Biochemist: Our target is a DUF721 domain-containing protein from Robiginitomaculaceae, a family of bacteria. The name marks it as a domain of unknown function, and the stretch we use may be one domain of a longer protein.
Target sequence: MIIEPGAEKLIKQMGKRLKTKARSKVINLILNHIKEVYHNSEITGWFSEIRFSTDKRTTIRISSENADYLNSISQVVSQGRPTVTLELVYFAAANLSREDLESLV
The binder is an 87-residue minibinder, and this is the version it starts from.
Starting binder sequence: SREELKQIILAALRFLDSLEKIAKDNGDEETVSLIRNIKKYLYYFLKSVESGGDEKKLIRQARKILGLIINLVEDMEEEKKEKKKKQ

Predicted starting complex, target first:
Amino acid sequence: MIIEPGAEKLIKQMGKRLKTKARSKVINLILNHIKEVYHNSEITGWFSEIRFSTDKRTTIRISSENADYLNSISQVVSQGRPTVTLELVYFAAANLSREDLESLV
Amino acid sequence: SREELKQIILAALRFLDSLEKIAKDNGDEETVSLIRNIKKYLYYFLKSVESGGDEKKLIRQARKILGLIINLVEDMEEEKKEKKKKQ
């Protein structure tokens, strides 16, 4: 259902650039890009500060490849998958320009 | 310098306070939550700066937080222009 209101805002914003209202498509597209473009050390460095955590589960469908990616990051940063997903939404918003997002579709 | 960085962080926090008030006045609960989360990143970052963390890491984190603020400002300006066109 609702991940976190700030993250929901970011997902909606990115959805405009990705030309989709489907939350699962937004999340899968940004994860596909992040795992291909950024070294794991850049991603785990994002988690070096205190982070927003959540125990709330979401029904967003994640591809098996992206689920494996999230699990690998989750193990390295010692945070649950919902928290990793939340933080990667914020990472994408900070690091992907409008042009970057539009190029994914 | 670390002192210059601390002053920039404090200025950013005051700027976000003003944007949070605008979002509250507009009833935009999601934007309020987003701004509060960015402020949490800045508070933690300020503490890292005060404790003398690794400068390269601090600069990288500052750029990422700045990216969130720029994205926020651009989105709020875009929404303002969209509302003006409808009036």

Structural biologist: Every structure and every effect on binding discussed here was computed by a structure prediction model scoring the interface; none was measured. Whether any of these designs really binds is unknown.

Biochemist: What does the target's site look like?

Structural biologist: It has three characters. One part is strongly basic, with the target's K9, K12, K16, R17 and R98. Another is greasy and aromatic, with L10, W46, F52, Y90, A93 and A94. Between and around them are polar or acidic spots such as E4, E49 and N95. The starting binder meets all this with helices 2 and 3 and the loop residue D28.

Biochemist: Take E30 in the binder's helix 2 first. What happens with E30H?

Structural biologist: E30H is expected to be a weaker binder than the starting design, which remains the incumbent. E30 packs against the target's P5 and K9 and forms a salt bridge with K12. H30 keeps the packing but loses the salt bridge, so the missing negative charge probably explains the drop.

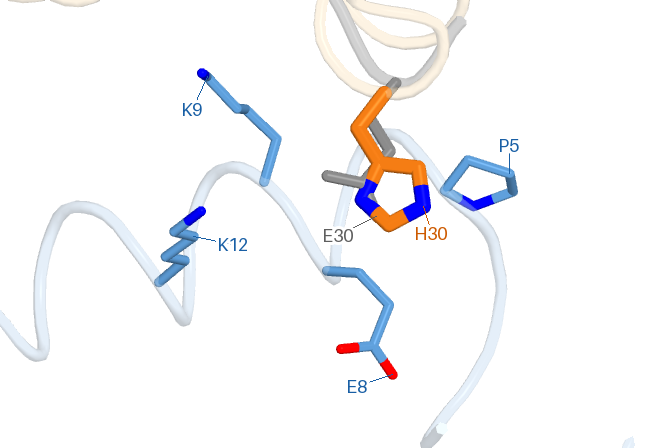
E30H in close-up, with the old side chain gray, the new one orange, and the target's P5, E8, K9 and K12 blue. These views use one predicted model apiece and draw its polar contacts as dashes; the discussion ignores those that don't recur across predictions.

Biochemist: Next, S33K, also in helix 2. A small polar residue becomes a long, charged one.

Structural biologist: That too is predicted to weaken binding, and it is dropped. S33 hydrogen-bonds to the target's E4 and to the backbone of G6, and it touches P5. K33 keeps only P5. Elsewhere, the binder's K40 loses F52 and Y41 loses W46. A small side chain probably suits this spot better than a bulky one.

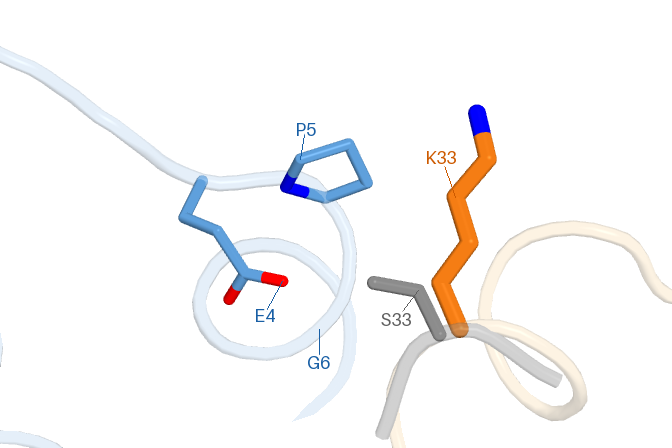
S33K in close-up, with the target's E4, P5 and G6.

Biochemist: Moving to helix 3, how does K64Q compare?

Structural biologist: K64Q is expected to be a stronger binder, so it is carried forward as the new incumbent. K64 packs on the target's W46. Q64 keeps that contact and adds both packing and a hydrogen bond with N95. The likely reason is that a neutral amide pairs well with another amide.

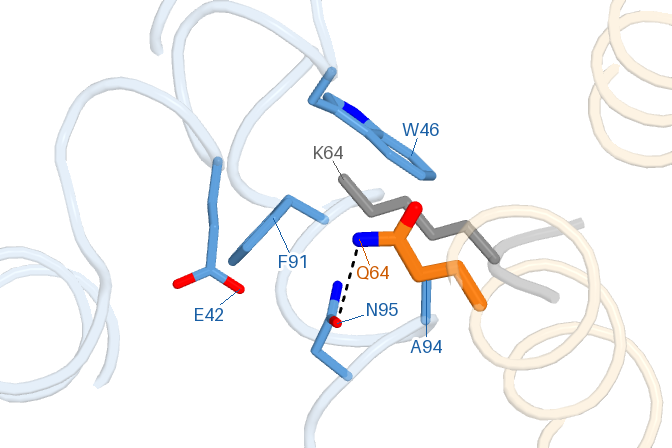
K64Q in close-up, with the target's E42, W46, F91, A94 and N95.

Biochemist: With Q64 in place, what about Q61R, one turn earlier in helix 3?

Structural biologist: Its predicted binding is about level with the incumbent's, so it isn't adopted. Q61 has no steady contact with the target in this model. R61 hydrogen-bonds to the backbone of G45 and packs on W46, yet no gain follows, and the contacts don't say why.

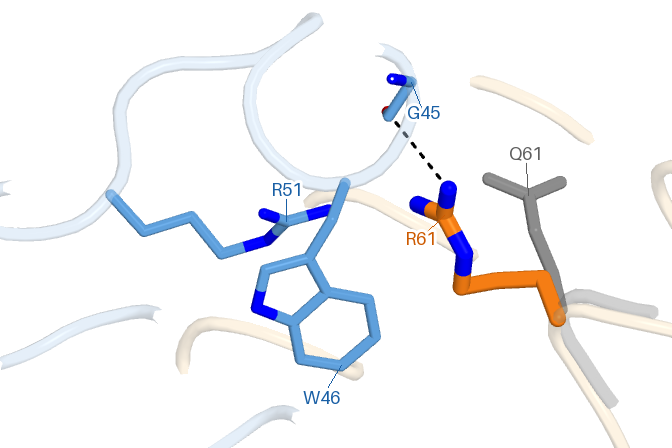
Q61R in close-up, with the target's G45, W46 and R51.

Biochemist: Y41 is an aromatic residue in helix 2. What does Y41K do?

Structural biologist: Y41K is predicted to be a weaker binder, and the incumbent stays. Y41 packs on the target's W46, I50 and Y90. K41 holds on to W46, hydrogen-bonds to its backbone and gains a salt bridge with E87, but loses I50 and Y90. The new charge pair probably doesn't repay the lost packing.

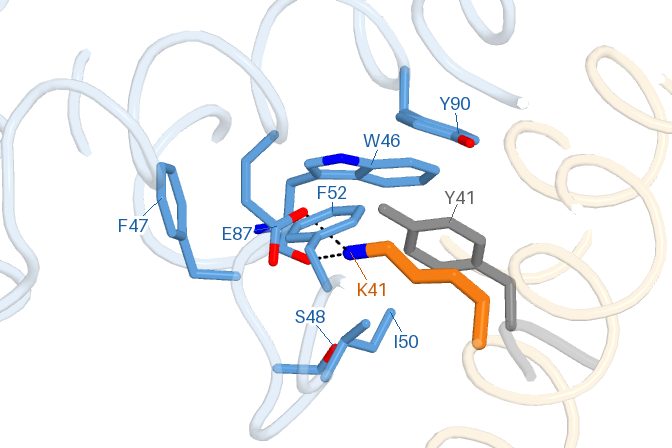
Y41K in close-up, with the target's W46, F47, S48, I50, F52, E87 and Y90.

Biochemist: And T31K, in the same helix?

Structural biologist: Weaker again, by the model's reckoning, so T31 is kept. It hydrogen-bonds to the target's K9. K31 still packs on K9 but puts a second positive charge beside it, and that repulsion is the likely cost.

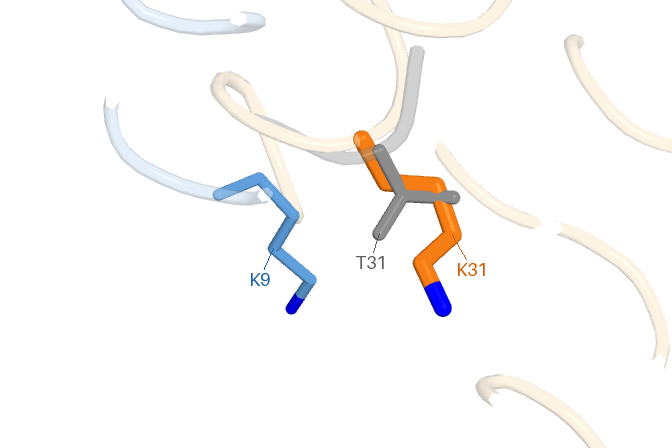
T31K in close-up, with the target's K9.

Biochemist: Back to position 41, this time with arginine: Y41R.

Structural biologist: Y41R is expected to bind about as well as the incumbent, which keeps its place. R41 gives up W46 but still packs on I50 and Y90, adds F52, and forms a salt bridge with E87. Arginine's flat, broad end group may replace tyrosine's packing better than lysine can.

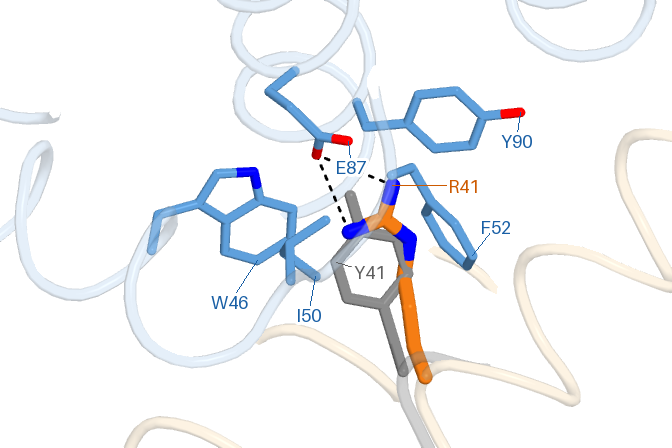
Y41R in close-up, with the target's W46, I50, F52, E87 and Y90.

Biochemist: Further along helix 3, how does E82Y fare?

Structural biologist: The prediction is a weaker binder, so E82 remains. E82 makes a salt bridge with the target's K16, whereas Y82 has no steady contact with the target at all. Losing a negative charge opposite a lysine is the probable reason.

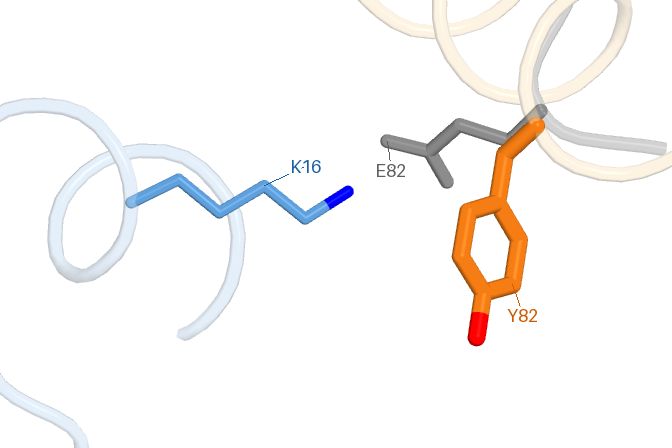
E82Y in close-up, with the target's K16.

Biochemist: E78P puts a proline inside helix 3. What does the model make of it?

Structural biologist: It expects weaker binding, and the replacement is rejected. E78 has salt bridges with the target's R17 and R98, and P78 touches nothing steadily. The neighbouring E79 also loses its salt bridge with K9, though T31 and D75 now pack on that lysine. Proline fits poorly within a helix and carries no charge, and this round can't separate the two effects.

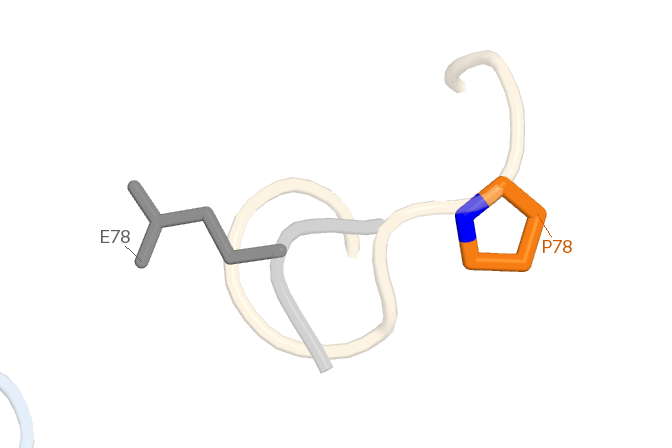
E78P in close-up, the old binder laid onto the new pose, with no target residue near enough to be drawn.

Biochemist: Q64 came in earlier. What if it becomes tryptophan, Q64W?

Structural biologist: Predicted binding is essentially unchanged, so Q64 stays. W64 loses the packing and hydrogen bond with the target's N95, keeps W46, and gains G45 and F91. Elsewhere, the binder's E79 picks up a hydrogen bond to Q13. Added aromatic contact seems to offset the lost polar one.

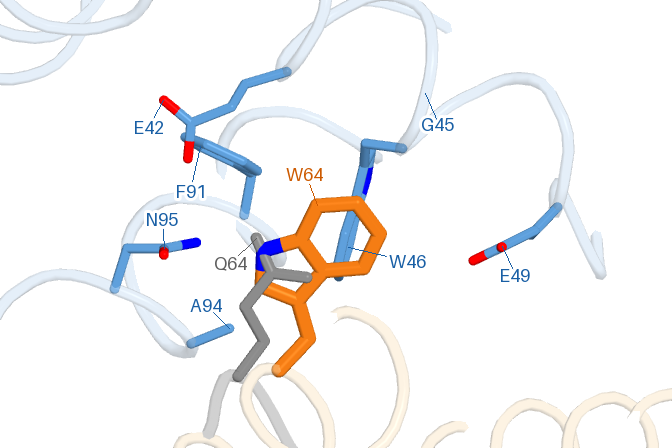
Q64W in close-up, with the target's E42, G45, W46, E49, F91, A94 and N95.

Biochemist: E79K reverses a charge in helix 3. Where does that land?

Structural biologist: It is expected to be a weaker binder than the incumbent, which holds. E79 forms a salt bridge with the target's K9, and K79 sets a like charge near it. Attraction has probably turned into repulsion.

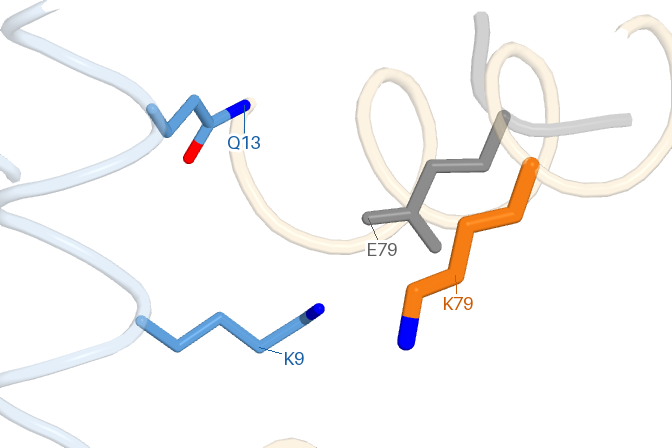
E79K in close-up, with the target's K9 and Q13.

Biochemist: G67 has no side chain to offer. What does G67N change?

Structural biologist: G67N is predicted to be a stronger binder and becomes the new incumbent, alongside Q64. G67 makes only slight contact with the target's A93 and A94. N67 packs on A94 and hydrogen-bonds to the backbone of A93, A94 and L96. Those added bonds are the likely source of the gain. In the same model, the binder's Y41 trades its packing on Y90 for a hydrogen bond to E49.

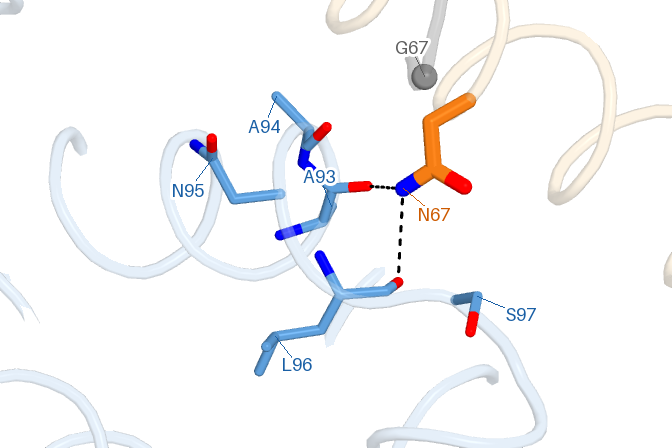
G67N in close-up, with the target's A93, A94, N95, L96 and S97.

Biochemist: Since Y41's contacts have shifted, Y41K deserves another look on this incumbent.

Structural biologist: Here it is expected to be a much weaker binder, and Y41 is retained. K41 still packs on the target's W46 and I50 and gains a salt bridge with E87, but the hydrogen bond to E49 goes. Nearby, R60 loses its salt bridge with E49, Q64 its packing on A94, and N67 its bond to the backbone of A93. The size of the drop may reflect this wider loss, though the model doesn't show which part matters most.

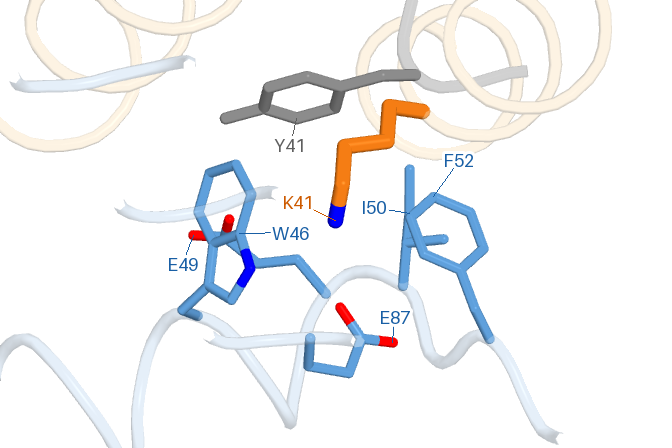
Y41K on the newer incumbent in close-up, with the target's W46, E49, I50, F52 and E87.

Biochemist: What about K57E, in helix 3?

Structural biologist: K57E is predicted to weaken binding, so it goes no further. K57 has only a marginal contact with the target's E49, and E57 has no steady one. Y41 gains R51, E87 and Y90 but loses E49 and I50, while R60 loses its salt bridge with E49. A new negative charge near E49 is plausibly unwelcome.

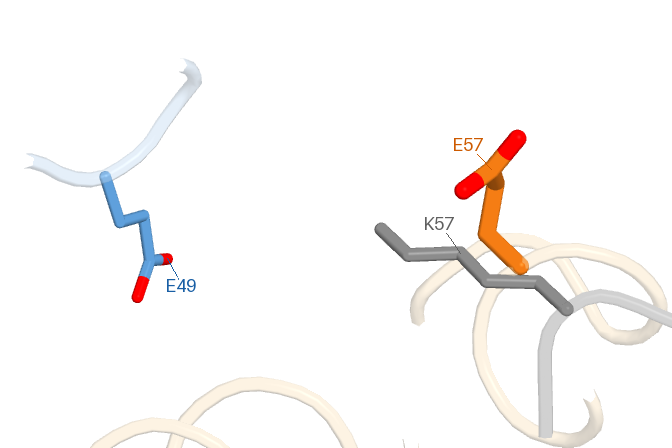
K57E in close-up, with the target's E49.

Biochemist: N71F swaps a polar side chain in helix 3 for a large greasy one. The result?

Structural biologist: A much weaker binder, according to the prediction, and N71 stays. N71 hydrogen-bonds to the backbone of the target's A93 and L96. F71 packs on L10, Q13, M14, A93 and L101, but it can't make those side-chain hydrogen bonds, which probably matters more. N67 also loses its bonds to A93 and L96, and D75 swaps its salt bridge with K16 for packing on K9. E82 does gain a salt bridge with K16.

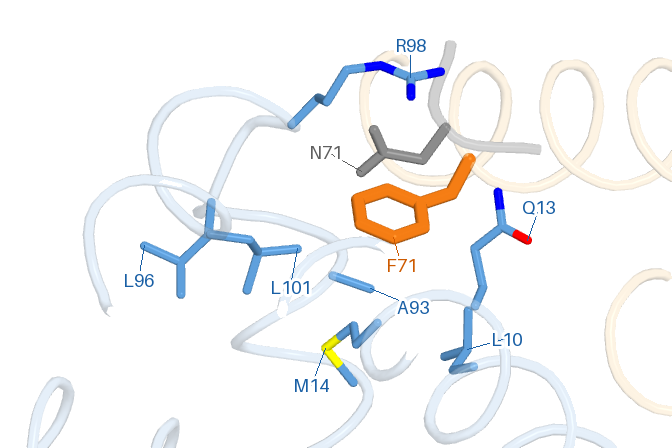
N71F in close-up, with the target's L10, Q13, M14, A93, L96, R98 and L101.

Biochemist: Q61R can be retested on this incumbent as well.

Structural biologist: This time it is expected to be a weaker binder, so Q61 is kept. R61 finds the same partners as before, the backbone of G45 and the side chain of W46, in place of a faint contact with E49. But Y41 loses E49 and I50 while gaining E87 and Y90, and R60 loses its salt bridge with E49. E82 gains one with K16. The new contacts apparently don't cover the losses around E49.

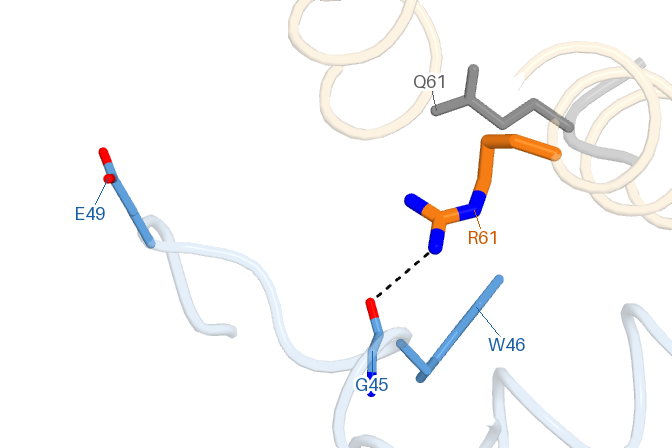
Q61R on the newer incumbent in close-up, with the target's G45, W46 and E49.

Biochemist: S48N is a milder replacement, in helix 2.

Structural biologist: It makes no real difference to predicted binding, and the incumbent stands. Neither S48 nor N48 has a steady contact with the target, which fits the flat result.

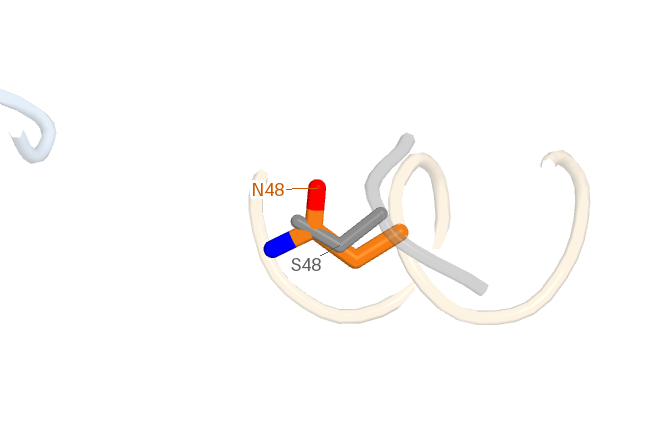
S48N in close-up, with no target residue near enough to be drawn.

Biochemist: And L68Y, in helix 3?

Structural biologist: L68Y is also expected to match the incumbent, so L68 remains. L68 packs on the target's A93 and A94. Y68 keeps both, adds packing on Y90 and hydrogen-bonds to its backbone, but N71 loses its bond to the backbone of A93. The gain and the loss may roughly cancel.

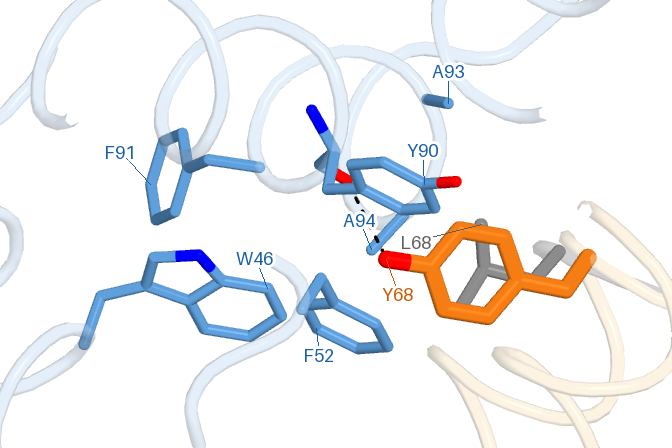
L68Y in close-up, with the target's W46, F52, Y90, F91, A93 and A94.

Biochemist: So which design finishes best?

Structural biologist: The one carrying K64Q and G67N together. It is predicted to be a far stronger binder than the starting design, and the model is confident of its interface.
Final binder sequence: SREELKQIILAALRFLDSLEKIAKDNGDEETVSLIRNIKKYLYYFLKSVESGGDEKKLIRQARQILNLIINLVEDMEEEKKEKKKKQ

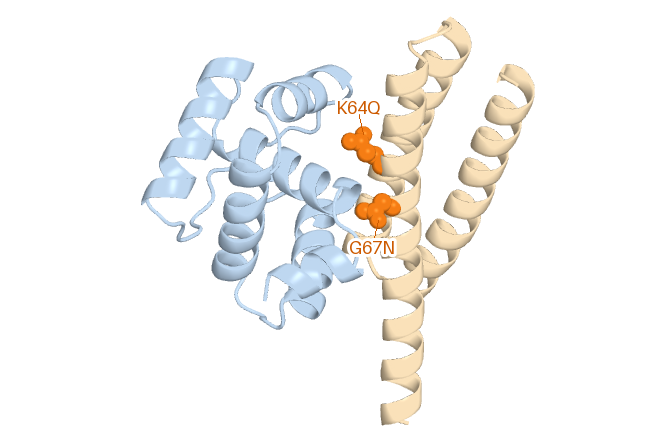
The whole final complex, with the target pale blue, the binder pale orange, and the side chains that differ from the start as orange spheres.

Biochemist: What, then, does this target want from a binder?

Structural biologist: The predictions favor acidic side chains facing the target's basic patch. E30, E78, E79 and E82 all look worth keeping, though E78 was tested only with proline. D28 and D75 seem to play the same part but were never varied. Adding positive charge beside K9 is best avoided, as T31K and E79K suggest.

Around the target's A93 to L96, the predictions favor side chains that hydrogen-bond to the backbone: asparagine at 67 and at 71. Position 64 accepts glutamine or tryptophan about equally, and 68 accepts leucine or tyrosine.

Biochemist: And the helix 2 side?

Structural biologist: Position 33 favors a small polar residue over lysine. At 41, tyrosine is the safe choice: lysine looks worse both times, while arginine held level on the earlier incumbent and wasn't retried on the later one. Near E49, it seems wise to avoid a negative charge at 57 and to leave Q61 alone, since arginine there went from neutral to harmful once N67 was present. Position 48 appears free to vary, at least between serine and asparagine. More contacts alone don't promise a better binder; what matters is which ones are given up to get them.